A tryptophan on a loop of the target, a bacterial YybH family protein, lay between a short helical patch and a set of strands, and the starting design, a 90-residue minibinder, rested against all three. Every structure and every effect on binding described here was computed, and none was measured.

Target sequence: MTKRDDETAIRAVFETLSAAFRERDAVRIARQYAPDALIYDLAPPLGHVGMDTKSLEAWLATWQGPIEHTIRDLRISTDGDLALAHSLVHVGATTKQGERAEWWMRATAGLRRANGGWKIVHEHTSVPFHMDGSFRAATDLEP

Starting binder sequence: MSREERERLLREAEEKRAGMSDREYARYIKGFEELPGLTEEESYVFFAAQVYFFENGLTKEELARYVGEETAEEIAKTAAIMLLAWPGFF

That tryptophan was Trp63, with the target's Trp59 on the helix and Trp103 on a strand. The binder met them through its fifth helix and the loop that followed. Each trial mutated the binder and was compared with the reference, the best design up to that point.

Trial 1 combined L58I, K77M, I81S and L84E. Leu58 and Lys77 had grazed the target's Gln97 and Glu99, respectively. Ile81 had rested on the target's Trp103, and Leu84 among its Trp63, Val91, Ala101 and Trp103. With these mutations in place, the binder was predicted to bind far worse. No reliable placement emerged. Putting polar groups against a greasy surface was a plausible cause, though no mutation was isolated.

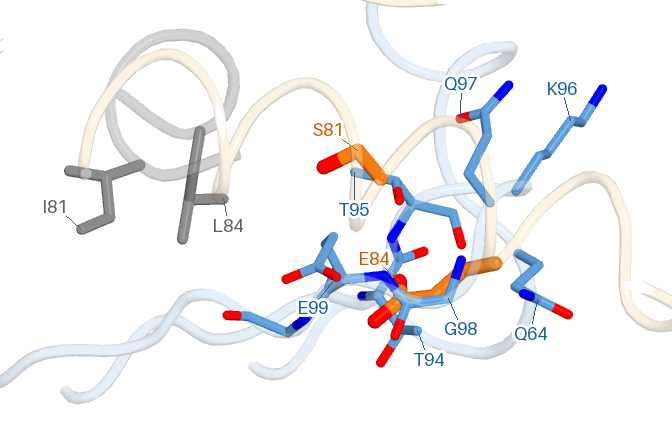
L84E and I81S laid onto the reference pose near the target's Thr95, Gln97 and Glu99, with old side chains gray, new ones orange and target residues blue. These views use one predicted model apiece and draw its polar contacts as dashes; the text follows the consensus of the predictions, so the two can differ.

Trial 2 made L84I alone, changing the leucine held between the target's Trp63 and Trp103. Predicted affinity stood far below that of the reference, and the binder had no dependable pose. Isoleucine is just as hydrophobic but branches closer to the backbone and suits helices less well, so shape probably mattered here as well as greasiness.

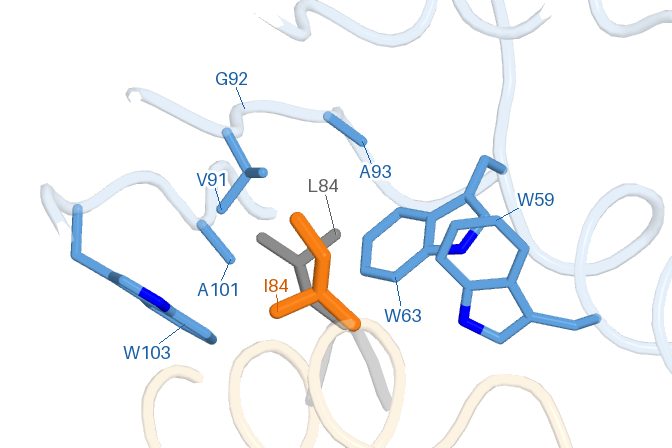
L84I among the target's Trp63, Val91, Ala101 and Trp103.

Trial 3 paired L83F with F90L. Leu83, on helix 5, had touched the target's Thr62 and Trp63 and made a backbone hydrogen bond to Trp59. Phe90, at the binder's tip, had covered the target's Ala58, Trp59 and Thr62, with a backbone hydrogen bond to Ser55. Under this pair, the modelled interface became weaker. The docking was uncertain, and either change in shape could have spoiled the fit.

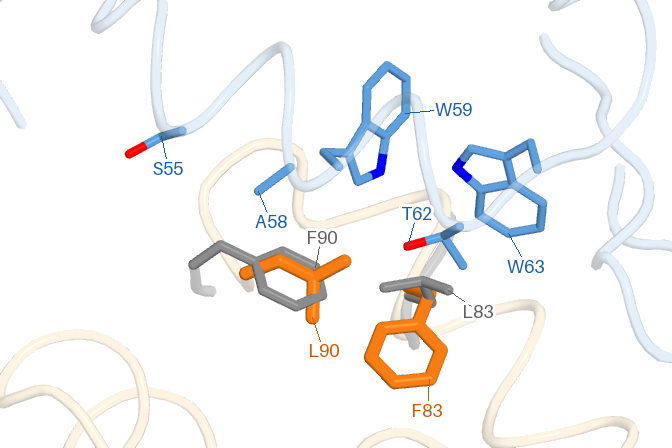
F90L and L83F beside the target's Ser55, Trp59, Thr62 and Trp63.

Trial 4 made L84D, at the leucine that had reached the target's Trp63, Val91, Ala101 and Trp103. The consequence for complex formation was a large predicted loss, with no settled pose. Aspartate is short and charged, so it probably could neither fill the space nor make up for the water it would have to shed.

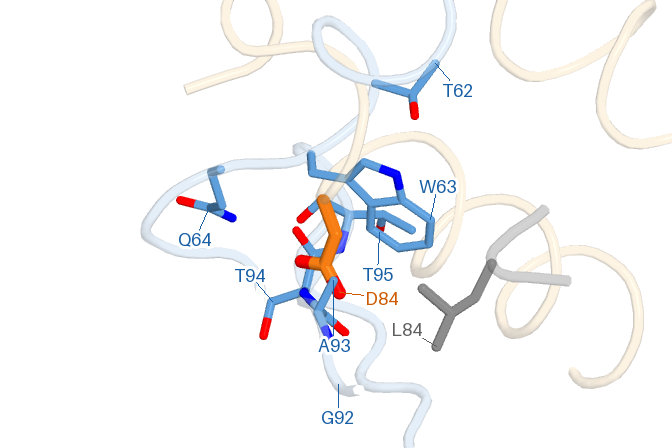
L84D laid onto the reference pose near the target's Thr62, Trp63 and Ala93.

Trial 5 brought together P36T, F53M, L83D and P87L. Pro36 had made no steady contact, while Phe53 had touched the target's Gln97, Leu83 its Thr62 and Trp63, and Pro87 its Trp59. Due to these mutations, the predicted interaction was undermined. The binder could not be placed with confidence. A charge beside the tryptophans and the loss of proline's rigidity were both possible causes.

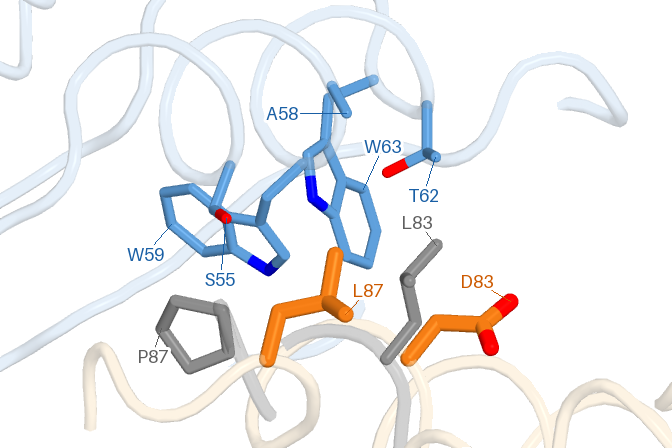
L83D and P87L near the target's Trp59, Thr62 and Trp63.

Trial 6 made F54N in helix 3, where the phenylalanine had no lasting target contact. With it in place, the binder was expected to bind about as well as before. The asparagine also stayed clear, while the binder's Tyr52 picked up the target's Gln97. The ring seemed dispensable, and the starting design remained the reference.

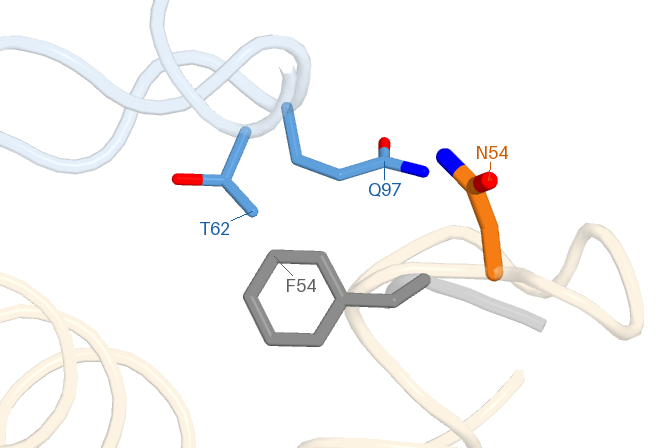
F54N with the target's Thr62 and Gln97.

Trial 7 made F90E, replacing the ring that had covered the target's Ala58, Trp59 and Thr62. Computed affinity stood roughly level with that of the reference, which was retained. The glutamate only brushed the target's His48, but the binder's Phe89 now met His48, Met51 and Asp52. The tail had apparently found another resting place, with one phenylalanine compensating for the other.

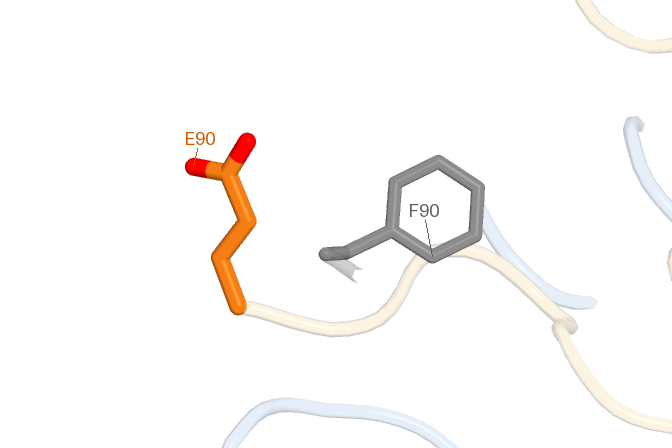
F90E with the old binder laid onto the new pose and no target residue close enough to draw.

Trial 8 paired K77G with F90A. Lys77 had skimmed the target's Glu99, and Phe90 had lain along its helical patch. Under this pair, the predicted interface became weaker, and no trustworthy pose remained. Since Phe90 had proved replaceable once, losing the helical lysine may have contributed, but alanine need not behave like glutamate.

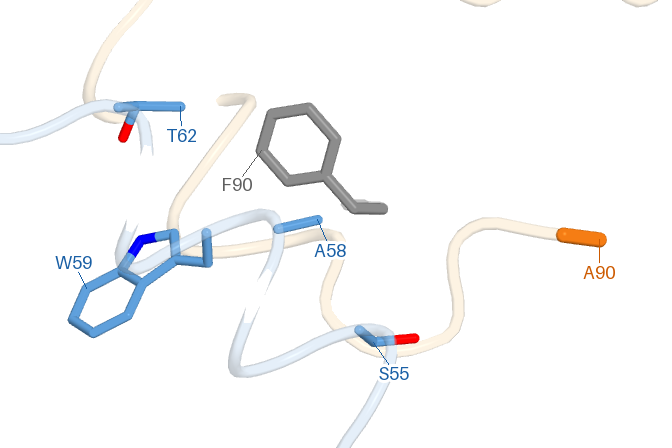
F90A laid onto the reference pose beside the target's Ser55, Ala58, Trp59 and Thr62.

Trial 9 combined K77I and L84F, changing the lysine near the target's Glu99 and the leucine between its Trp63 and Trp103. The computed consequence was a loss in binding, with the binder's position unresolved. A rigid ring may have fitted poorly in a space suited to leucine, although K77I could have shared the blame.

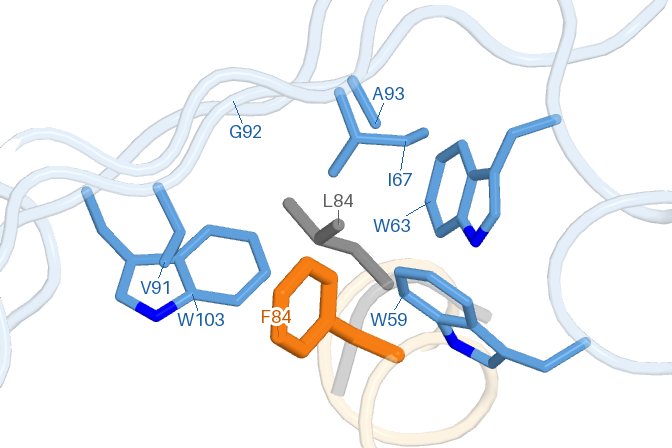
L84F among the target's Trp59, Trp63, Val91 and Trp103.

Trial 10 paired F54I with A76G. Phe54 had lacked a steady partner, and Ala76, on helix 5, had leaned on the target's Glu99. The modelled interaction was essentially undisturbed, so the reference stayed. Ile54 made no steady contact and Gly76 only grazed Glu99, suggesting that the alanine's methyl group contributed little.

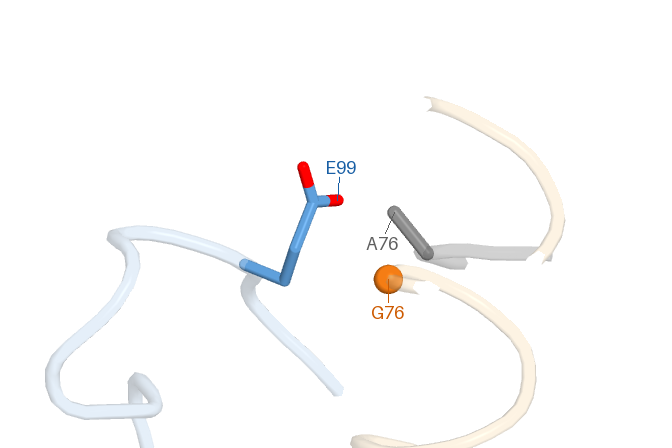
A76G beside the target's Glu99.

Trial 11 made E33L in helix 2, where the glutamate had made no steady contact with the target. With this mutation in place, the binder was predicted to bind far better, and the variant became the reference. Leu33 did not engage the target either, and the binder's Phe53 lost its contact with the target's Gln97, so the contacts did not explain the gain. Leucine may have steadied the binder's own helical bundle.

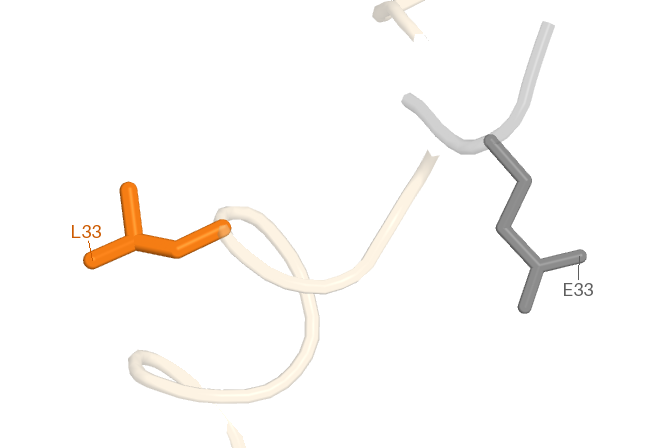
E33L with the old binder laid onto the new pose and no target residue within drawing range.

Trial 12 combined W86K and P87F in the binder's closing loop. Trp86 had touched the target's Ala43 and hydrogen-bonded to the backbone of Pro44, while Pro87 had sat on the target's Trp59. Predicted affinity stood far below that of the reference. Lys86 kept both interactions, and Phe87 reached the target's Phe21, Ile29, Met51, Leu56 and Trp59. However, the pose shifted, and the binder's Phe90 left the target's Ala58 and Thr62. The new contacts may have come at the expense of the overall fit.

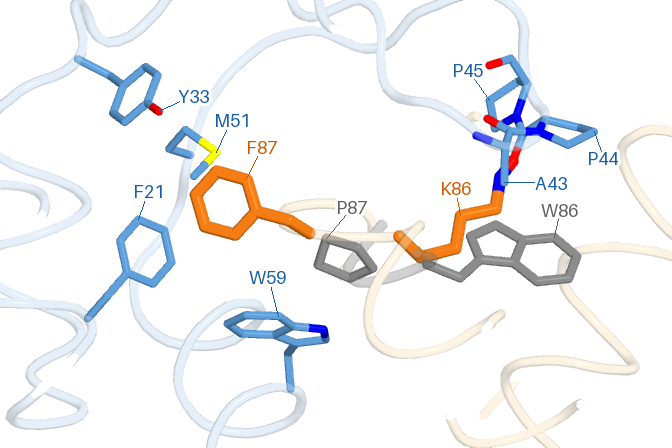
P87F and W86K near the target's Phe21, Ala43, Pro44, Met51 and Trp59.

Trial 13 paired A79Y, on helix 5, with G88S, in the closing loop. Neither original residue had a stable partner on the target. Under this pair, the modelled interface became stronger, and both mutations joined E33L in the reference. Tyr79 met the target's Thr95 and Ser88 its His48. Either could have helped by extending the edge of the interface, and serine may also have made the loop less floppy.

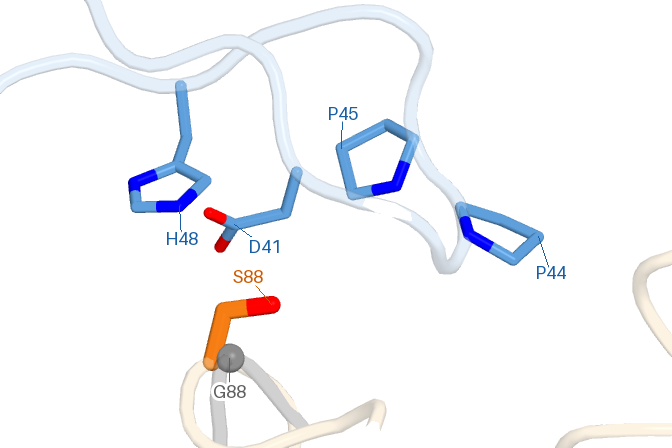
G88S near the target's Asp41, Pro44, Pro45 and His48.

Trial 14 introduced E55D, L83S, A85D and P87A. Glu55 had brushed the target's Thr62, Leu83 had lain against its Thr62 and Trp63, Ala85 against its Trp103, and Pro87 against its Trp59. The consequence was a large predicted loss, and no credible docking remained. Together the mutations removed nonpolar surface and added charge beside the tryptophans, a likely explanation for the set as a whole.

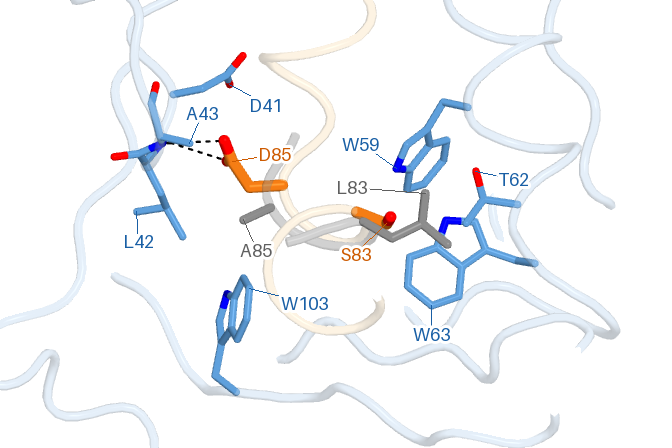
A85D and L83S near the target's Leu42, Trp59, Trp63 and Trp103.

Trial 15 combined A13L in helix 1, G37S in a loop, and Q50M and E55M in helix 3. Of the old residues, only Glu55 had touched the target, lightly, at Thr62. Due to these mutations, the predicted interaction was reinforced, and all four were carried forward. Met55 skimmed the target's Ala58 and Thr62, the other new residues stayed clear, and the binder's Leu84 added the target's Glu102. Such small contact changes explained little, and better packing within the binder was one possibility.

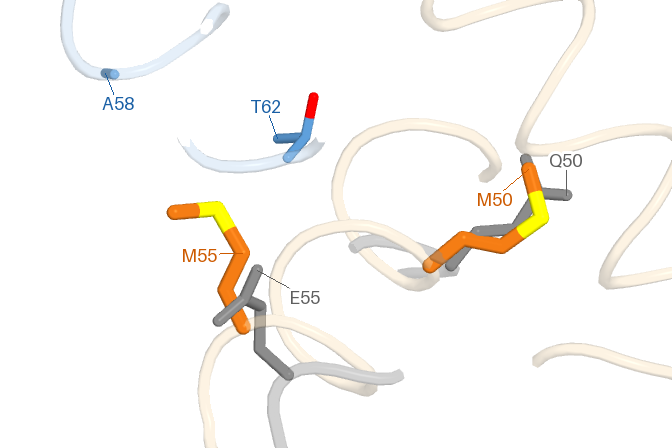
E55M and Q50M with the target's Ala58 and Thr62.

Trial 16 paired L83W with P87I. Leu83 had nestled against the target's Thr62 and Trp63 with its backbone bonded to Trp59, the ring on which Pro87 had rested. With this pair in place, the binder was expected to bind far worse. Trp83 kept the old interactions, spread onto the target's Trp59 and hydrogen-bonded to Thr62, while Ile87 added the target's Leu56. Yet the binder's Phe90 lost its packing against the target's Ser55, Trp59 and Thr62. As in trial 12, added bulk and the loss of proline may have distorted the tail.

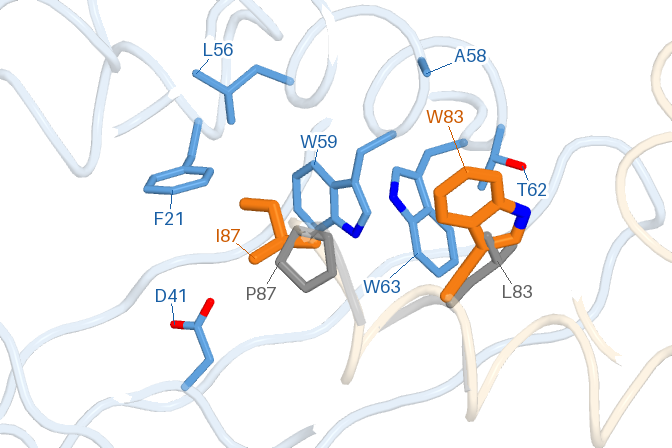
L83W and P87I beside the target's Leu56, Trp59, Thr62 and Trp63.

Trial 17 combined A80V and F90M. Ala80, on helix 5, had touched the target's Glu99, and Phe90 had stretched from its Ser55 to Thr62. Computed affinity stood below that of the reference. Val80 reached the target's Trp63, Thr95, Glu99, Arg100 and Ala101, and Met90 kept most of the ring's contacts. Among smaller shifts, the binder's Phe54 made a backbone hydrogen bond to the target's Gln97, and Leu84 lost the target's Glu102. Valine may have nudged the helix out of position, though its effect was not separated from methionine's.

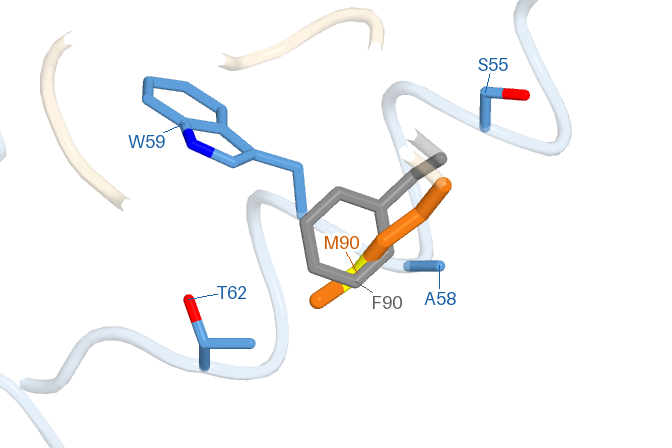
F90M beside the target's Ser55, Ala58, Trp59 and Thr62.

Trial 18 introduced K60R, E73F, A76S and S88K. Lys60, on helix 4, had formed a salt bridge with the target's Glu99, which Ala76 also touched. Glu73 had no steady partner, and Ser88 had met the target's His48. Under these mutations, the predicted interface became weaker. Arg60 kept the bridge, Phe73 and Ser76 lay against Glu99, and Lys88 touched the target's Pro45 as well as His48. The binder's Tyr79 regained a contact with the target's Thr95 that had lapsed, while Leu84 lost the target's Glu102. These changes offered no clear cause.

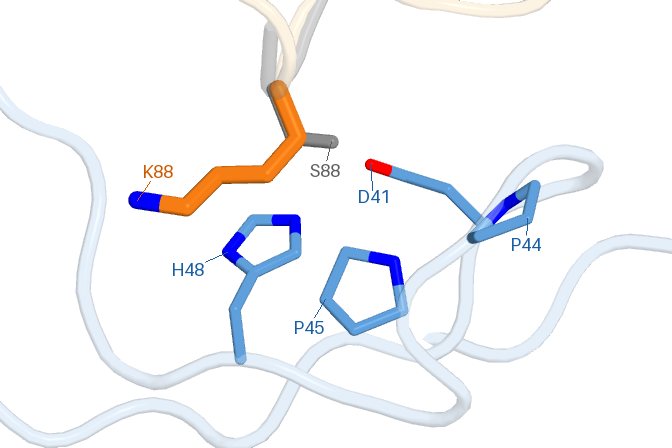
S88K near the target's Asp41, Pro44, Pro45 and His48.

The best design overall came from trial 15 and carried A13L, E33L, G37S, Q50M, E55M, A79Y and G88S. It was predicted to bind far better than the start, with a confidently modelled interface.

Final binder sequence: MSREERERLLRELEEKRAGMSDREYARYIKGFLELPSLTEEESYVFFAAMVYFFMNGLTKEELARYVGEETAEEIAKTYAIMLLAWPSFF

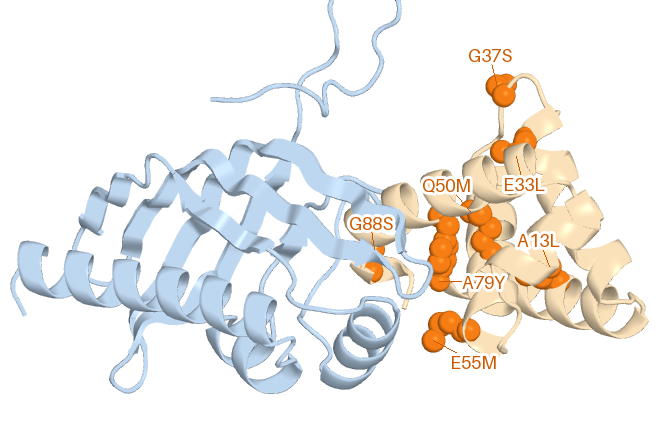
The final complex, with the target pale blue, the binder pale orange and the side chains that differ from the start as orange spheres.

The predictions favored a binder that covered the target's Trp59, Trp63 and Trp103 with closely fitting nonpolar side chains. The clearest requirement was leucine at binder position 84, where even isoleucine was poorly tolerated. Ile81 and Ala85 against the target's Trp103, Leu83 against its Trp63 and Pro87 against its Trp59 were also best left alone, although they were only changed in combinations. Around this core, the favored design kept small alanines at 76 and 80, a Lys60 salt bridge to the target's Glu99, Trp86 at the target's Pro44 and Ser88 at its His48. The binder's Phe90 covered the helical patch, though one replacement was tolerated.

The predictions disfavored charged or polar residues in the core, and also bulkier ones there, even when they added contacts. The gains came from the rim and from positions away from the target, most clearly leucine at binder position 33, which suggested that a firmer scaffold behind an unchanged core suited this target best.